The target was a DUF6883 domain-containing protein from Chloroflexota: MRIIGEVVIPPDKLSRYLLVWRPKSDKSQFLAQAGFTTQNTTDLDRALRRLVIENDAIPDRRDEYGQFVQIEGLLTGPSATLHVVIVWIRPANDARFRFVTLKPAR

The starting binder was a nanobody of 124 residues: QVQLQESGGGLVQAGGSLRLSCTVSGRILSDYITGWFRQAAGKGREFVAAMIWFDGETYHTDSVKGRFTISKDSAKNTMYLQMNSLKPEDTAVYYCAHGDLDSWAFGRYDDFNWGQGTQVTVSS

Computed backbone of the complex, before any changes:
Amino acid sequence: MRIIGEVVIPPDKLSRYLLVWRPKSDKSQFLAQAGFTTQNTTDLDRALRRLVIENDAIPDRRDEYGQFVQIEGLLTGPSATLHVVIVWIRPANDARFRFVTLKPAR
Amino acid sequence: QVQLQESGGGLVQAGGSLRLSCTVSGRILSDYITGWFRQAAGKGREFVAAMIWFDGETYHTDSVKGRFTISKDSAKNTMYLQMNSLKPEDTAVYYCAHGDLDSWAFGRYDDFNWGQGTQVTVSS
Repeated sequence: MRIIGEVVIPPDKLSRYLLVWRPKSDKSQFLAQAGFTTQNTTDLDRALRRLVIENDAIPDRRDEYGQFVQIEGLLTGPSATLHVVIVWIRPANDARFRFVTLKPAR
Repeated sequence: QVQLQESGGGLVQAGGSLRLSCTVSGRILSDYITGWFRQAAGKGREFVAAMIWFDGETYHTDSVKGRFTISKDSAKNTMYLQMNSLKPEDTAVYYCAHGDLDSWAFGRYDDFNWGQGTQVTVSS
């Protein structure tokens, strides 16, 4: 299905989670390969929103938290393009999909 | 190792209130979710409510909507469940659970840390 309408991408997930190095499940070194850093978080926000517009969302599990979906596609950064899987949730009490996390596609 | 300490359970009359606390020992990364599950005698464990630490986004099961409120105190590494308008069917052992966003996003609940539980009993 295609996600229609505005999605929620919490800014702190970009600036304090995805783009900050961590000892486990680090996303920042992968994202840095395409030129995403804490200095250009708006570029990452824009690239994530473009990916939502351009690709179908595949329903994943539904549980008590809400409906999970995955979007596989190309995330284009300032210096390269990454192949990613992005996880979104539509909570039971909200019509909007919220960004959860991402991982490299294989 | 993360350890969880639940408190606040007890006996209360129907219509009453209790507040449960779950204190997480050790380092909490902002990319974690903490929540409450409950298990009544002879039944399976069911989800009650949860919150993501860094942005405060919350999730509730429908049966507690409007009666239970989840909140946090980041300075104390503590998650609270305020339970109002309690009913006898809310009687259960309440467990705190804590896990990272990747485990949550991909349904790996076996990787969560779980507390030992606190008993809530609601008399009619």

The site spanned helices, strands and loops of the target. The binder's CDR3 loop laid W104, A105 and F106 across a hydrophobic patch formed by target F68, V87, I89 and V100, and several binder residues surrounded target Y65. CDR1 and CDR2 met a more polar region that included target D12, K13, Y17, R22 and R98. Residues are numbered sequentially along each chain, without an antibody numbering scheme. All structures and effects were computed, and none was confirmed by experiment.

In the first round, Y59L in CDR2 decreased predicted affinity. The tyrosine had rested against target Y65 and P91, whereas leucine reached only P91, and binder A50 also lost its packing against Y65. The longer aromatic side chain probably bridged the two target residues better. The starting design was retained.

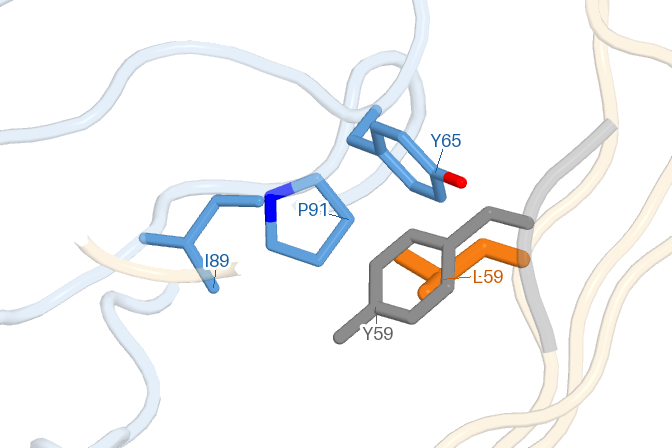
Y59L is shown near target Y65, I89 and P91, with the old side chain in gray, the new one in orange and target residues in blue. Here and below, any dashes link polar atoms that lie close in one sampled model; the description keeps to bonds found in a majority of the models.

Y109R in CDR3 increased predicted affinity. The tyrosine had hydrogen-bonded to target R61 and D63 while packing against Y65. Arginine kept that packing and formed a salt bridge with D63, which apparently outweighed its closeness to the positive R61. This variant became the best design so far.

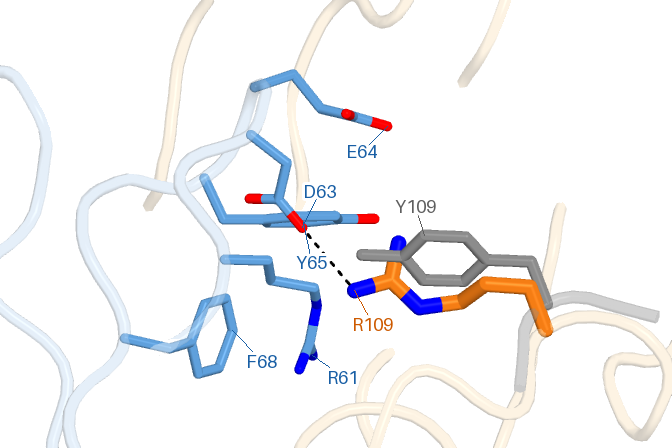
Y109R is shown with target R61, D63 and Y65.

Next, W104F in CDR3 was expected to reduce affinity sharply. Phenylalanine preserved the backbone hydrogen bond to target R61 and the contacts with Y65, F68 and V100, but fell short of I89. Binder I33 also came away from target Y65. A single ring presumably filled this hydrophobic space less completely than the larger indole, and tryptophan stayed.

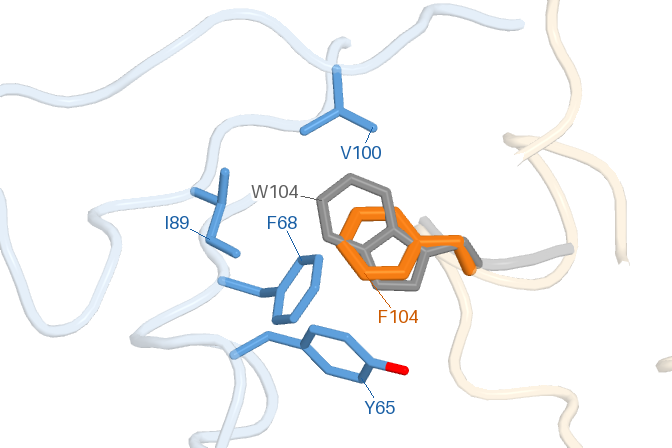
W104F is shown among target Y65, F68, I89 and V100.

The fourth round combined A50Q in CDR2 with F106Y and R109N in CDR3, and predicted affinity fell steeply. Q50 hydrogen-bonded to and packed against target Y65, which alanine had only grazed, and binder D62 gained a hydrogen bond to target N93. However, Y106 kept target V87 and K103 while losing T101, N109 gave up both the D63 salt bridge and the Y65 packing, and binder I33 lost Y65 too. The cost could not be assigned to one change, and all three were discarded.

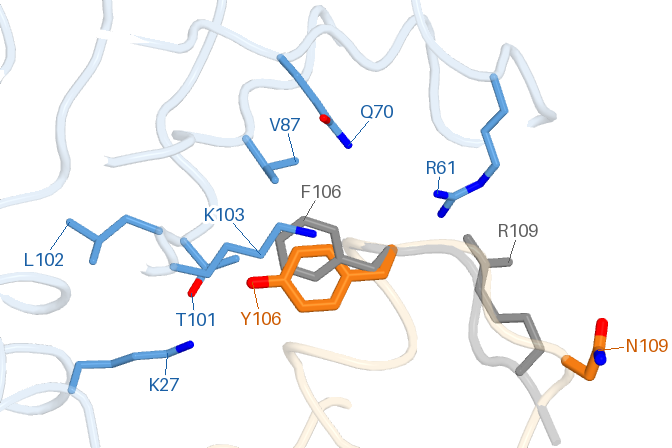
F106Y and R109N are shown with target R61, V87, T101 and K103.

A charge reversal in CDR2, E57R, produced a large decrease in predicted affinity. Glutamate had lain against target R98 in a salt bridge. Arginine paired with target D94 instead, but brought a positive charge next to R98, and the bridge from binder R109 to target D63 disappeared. The position seemed to call for an acid to complement R98, and E57 was kept.

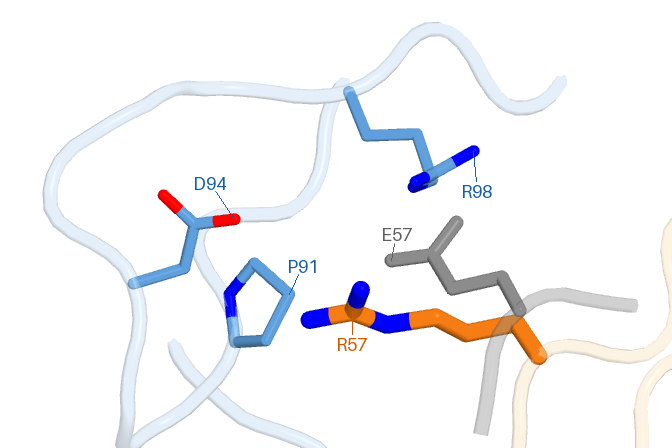
E57R is shown beside target P91, D94 and R98.

D55Y, also in CDR2, was expected to reduce affinity. Aspartate had only brushed target P10, while tyrosine settled against D12 and K13. At the same time, the neighbouring binder residue F54 lost its contact with K13, and binder R109 lost its salt bridge. The new ring may have gained its contacts at its neighbour's expense, besides removing a negative charge near a lysine. It was not adopted.

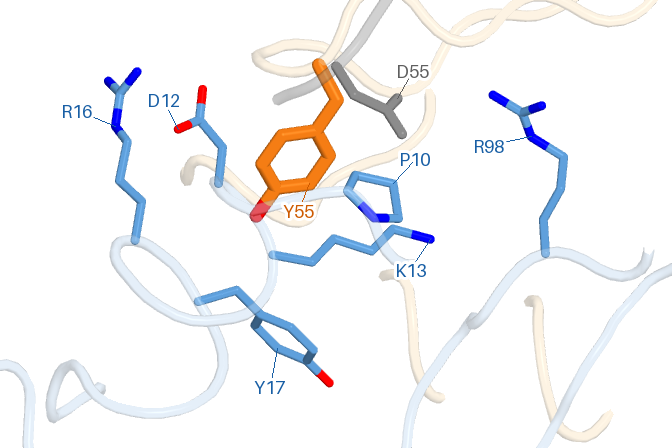
D55Y is shown with target P10, D12 and K13.

With A105L in CDR3, predicted affinity dropped markedly. Alanine had sat against target V87, with a backbone hydrogen bond to R61. The leucine variant could not be placed reliably on the target, so it had no contacts to interpret. Lack of room for a larger side chain was a plausible cause, and alanine remained.

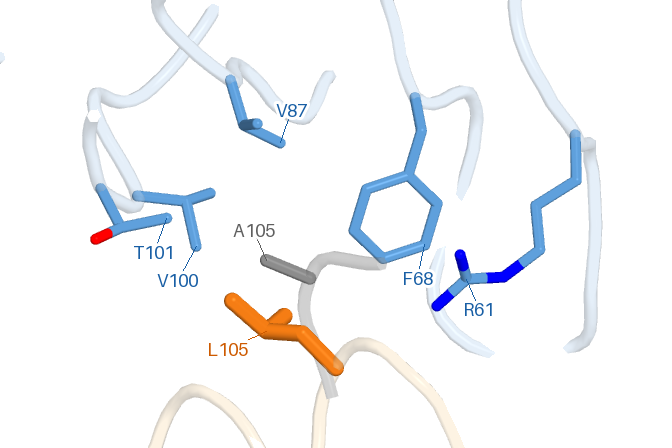
A105L is shown near target R61, F68, V87 and V100.

The eighth round tested R109T, which lowered predicted affinity. Threonine made no lasting contact, whereas arginine had reached target D63 and Y65, and binder I33 again lost Y65. Like asparagine before it, threonine was probably too short to span a gap that tyrosine and arginine could cross. R109 was carried forward.

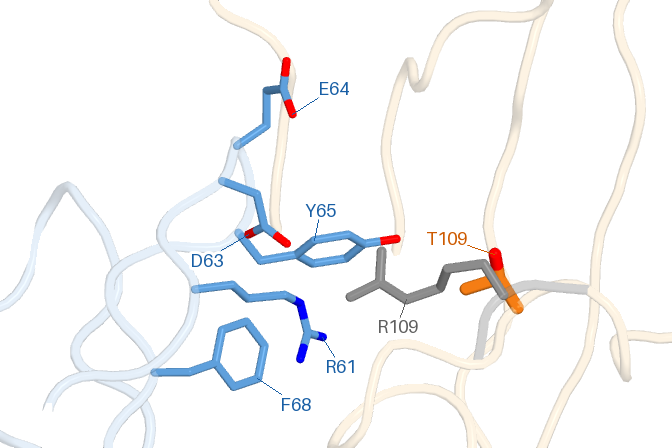
R109T is shown with target R61, D63 and Y65.

Together, F54H and E57R in CDR2 and L101F in CDR3 were expected to reduce affinity greatly. Histidine lost the packing of F54 against target D12 and K13, while F101 added target K13 to the Y17 contact that leucine had made. R57 again paired with target D94 close to the like charge of R98. Binder Y59 also lost target P91, and binder R109 lost its salt bridge. Because E57R had been very costly alone, the effects of the other two changes remained unclear. None was kept.

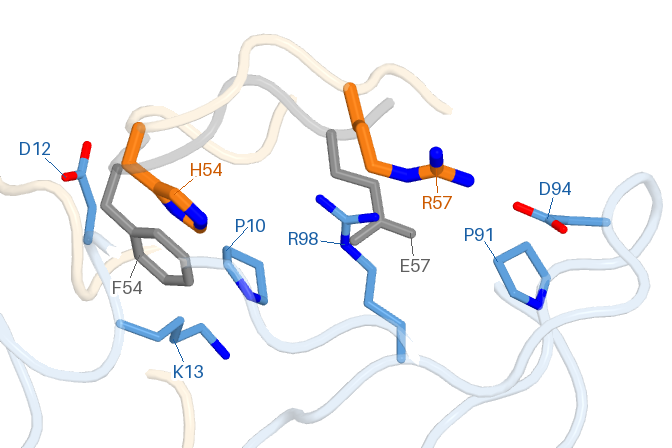
F54H and E57R are shown with target D12, K13, D94 and R98.

The tenth round brought together L29G in CDR1, F54V in CDR2 and F112Y in CDR3, and predicted affinity rose greatly. Valine preserved the packing against target D12 and K13 and added R16. Next door, binder D55 now lay against K13 and formed a salt bridge with it, although binder I33 lost target Y65. Positions 29 and 112 had no persistent contact before or after. CDR2 may have fitted the target helix more closely, but indirect effects from those two positions could not be excluded. All three changes entered the best design so far.

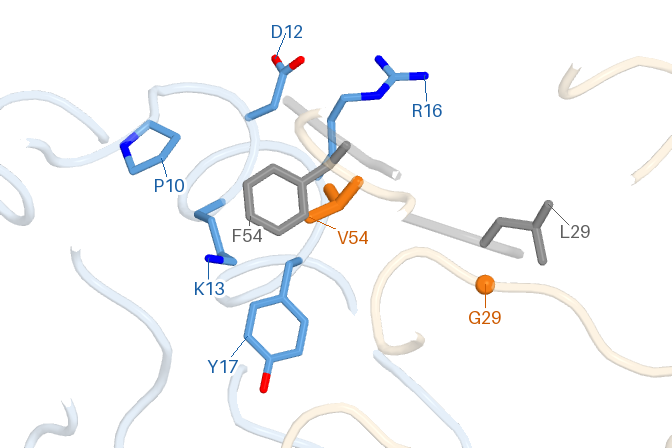
F54V and L29G are shown with target D12, K13, R16 and Y17.

S30N in CDR1 left predicted affinity essentially unchanged. Both residues hydrogen-bonded to the backbone of target R16. Asparagine added another hydrogen bond to R16 and packed against it in place of Y17, while binder A50 gained packing against target Y65. The gains and the loss appeared to balance, and serine was retained.

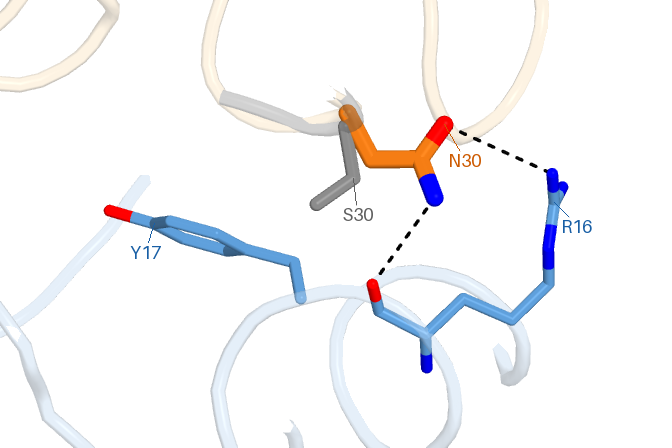
S30N is shown beside target R16 and Y17.

D111F in CDR3 was expected to enhance affinity. Aspartate had made no stable contact, but phenylalanine packed against target Y65, plausibly covering more of that aromatic ring. Elsewhere, binder A50 gained packing against Y65, binder E57 met target P10, and binder T58 formed a backbone hydrogen bond to target R98. Binder W104 lost target I89, which suggested that this contact alone had not explained the cost of W104F. F111 joined the best design so far.

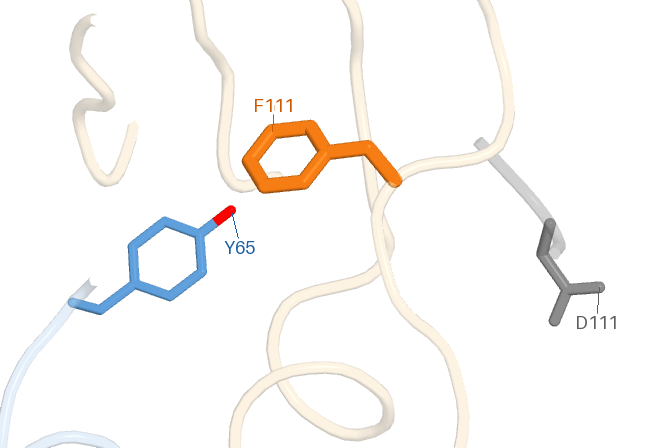
D111F is shown next to target Y65, with the old binder laid onto the new pose.

In the thirteenth round, W104V decreased predicted affinity severely. The backbone hydrogen bond to target R61 survived, but all packing against Y65, F68 and V100 vanished. Binder A50, T58 and F106 also lost contacts with target Y65, R98 and Q70, respectively, although binder L101 gained K13. Both smaller replacements thus pointed to a need for the broad surface of tryptophan, which stayed.

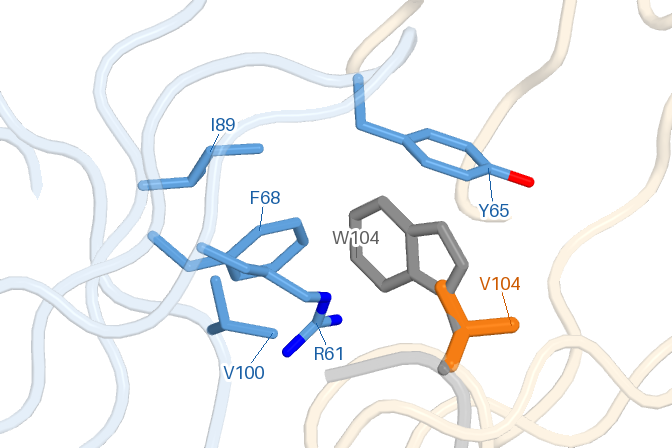
W104V is shown among target R61, Y65, F68 and V100.

D55T was expected to reduce affinity substantially. Aspartate had packed against target P10 and K13 and formed a salt bridge with the lysine, whereas threonine touched D12 and K13 without a charge to offer. Binder E57 picked up a bridge to K13, but binder S30 lost target R16 and Y17, and binder A50 lost Y65. Two neutral replacements had now done worse, suggesting that a small acid suited this position. D55 was kept.

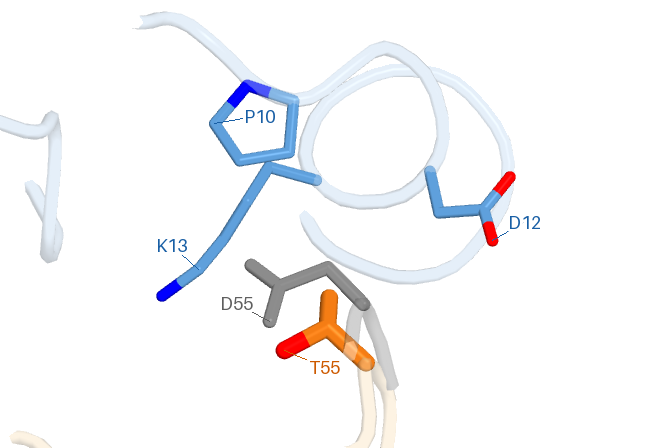
D55T is shown with target P10, D12 and K13.

After F106R, predicted affinity decreased. Phenylalanine had spread across target Q70, V87, T101 and K103, but arginine made only glancing contact with R61 and K103. Binder S30, D31 and A50 also lost contacts with target R16, Y17 and Y65, respectively. A positive side chain was probably a poor match for a partly nonpolar surface flanked by basic residues, and the change was dropped.

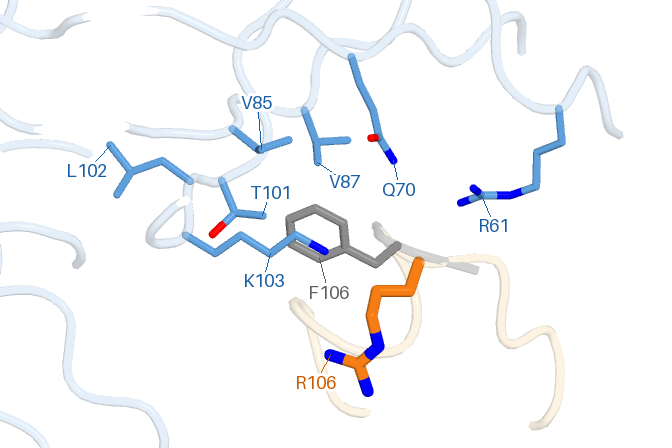
F106R is shown with target R61, Q70, V87, T101 and K103.

A105P brought a large decrease in predicted affinity. Proline kept alanine's packing against target V87 and V100 and added F68, yet the backbone hydrogen bond to R61 was gone. Binder S30 lost its bond to target R16 and binder A50 lost Y65, although binder R108 moved away from the like charge of target K103. Proline has no amide hydrogen and restricts the backbone, so this result and A105L together suggested a need for a small residue with an ordinary backbone. Alanine was retained.

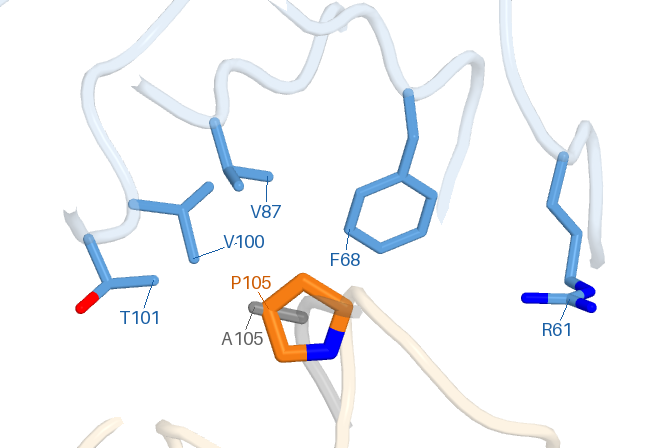
A105P is shown near target R61, F68, V87 and V100.

The seventeenth round combined D31E in CDR1, Y59F in CDR2 and A105G in CDR3, and predicted affinity fell sharply. Beforehand, D31 had packed against target Y17 and formed a salt bridge with R22, Y59 had touched target Y65, I89 and P91, and A105 had rested on target V87 and V100. The variant yielded no trustworthy complex, so contacts could not explain the loss or single out a change. All three were set aside.

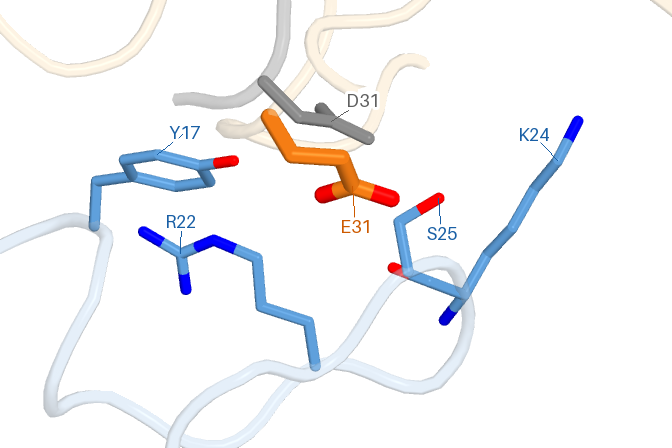
D31E is shown with target Y17, R22, K24 and S25.

The best design overall came from the twelfth round. It carried L29G, F54V, Y109R, D111F and F112Y, and its predicted affinity was much higher than that of the starting nanobody.

Its sequence was: QVQLQESGGGLVQAGGSLRLSCTVSGRIGSDYITGWFRQAAGKGREFVAAMIWVDGETYHTDSVKGRFTISKDSAKNTMYLQMNSLKPEDTAVYYCAHGDLDSWAFGRRDFYNWGQGTQVTVSS

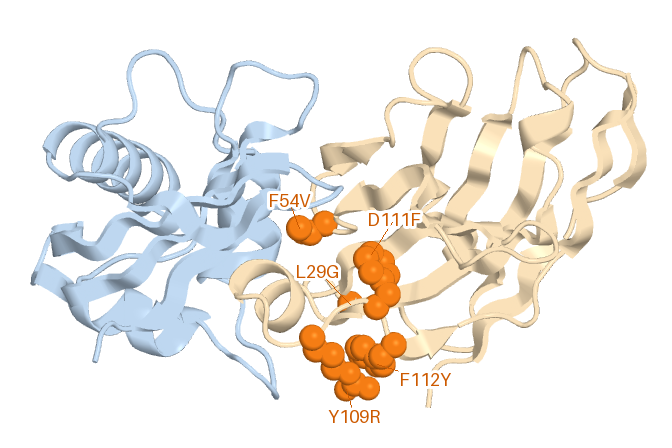
The whole final complex is shown with the target in pale blue, the binder in pale orange and the side chains that differ from the start as orange spheres.

Against this target, the predictions favored a hydrophobic CDR3 core on the strands: tryptophan at binder position 104, alanine at 105 and phenylalanine at 106, with backbone hydrogen bonds from the first two to target R61. Around target Y65 they favored aromatic rings at binder positions 59 and 111. Arginine did best of the residues tried at 109, although its salt bridge to target D63 was no longer among the contacts in the confidently modelled final complex.

On the polar side, the predictions favored acids facing the target's bases, with binder D55 at K13 and binder E57 at R98. Binder D31 and D102 made similar pairs with target R22 and K27, but neither was tested alone. Valine at binder position 54 was supported only in company with G29 and Y112. The changes to avoid, by these predictions, were shrinking binder W104, placing leucine or proline at 105, putting a positive charge at 57 or 106, removing the acid at 55, and using leucine at 59 or a short side chain at 109.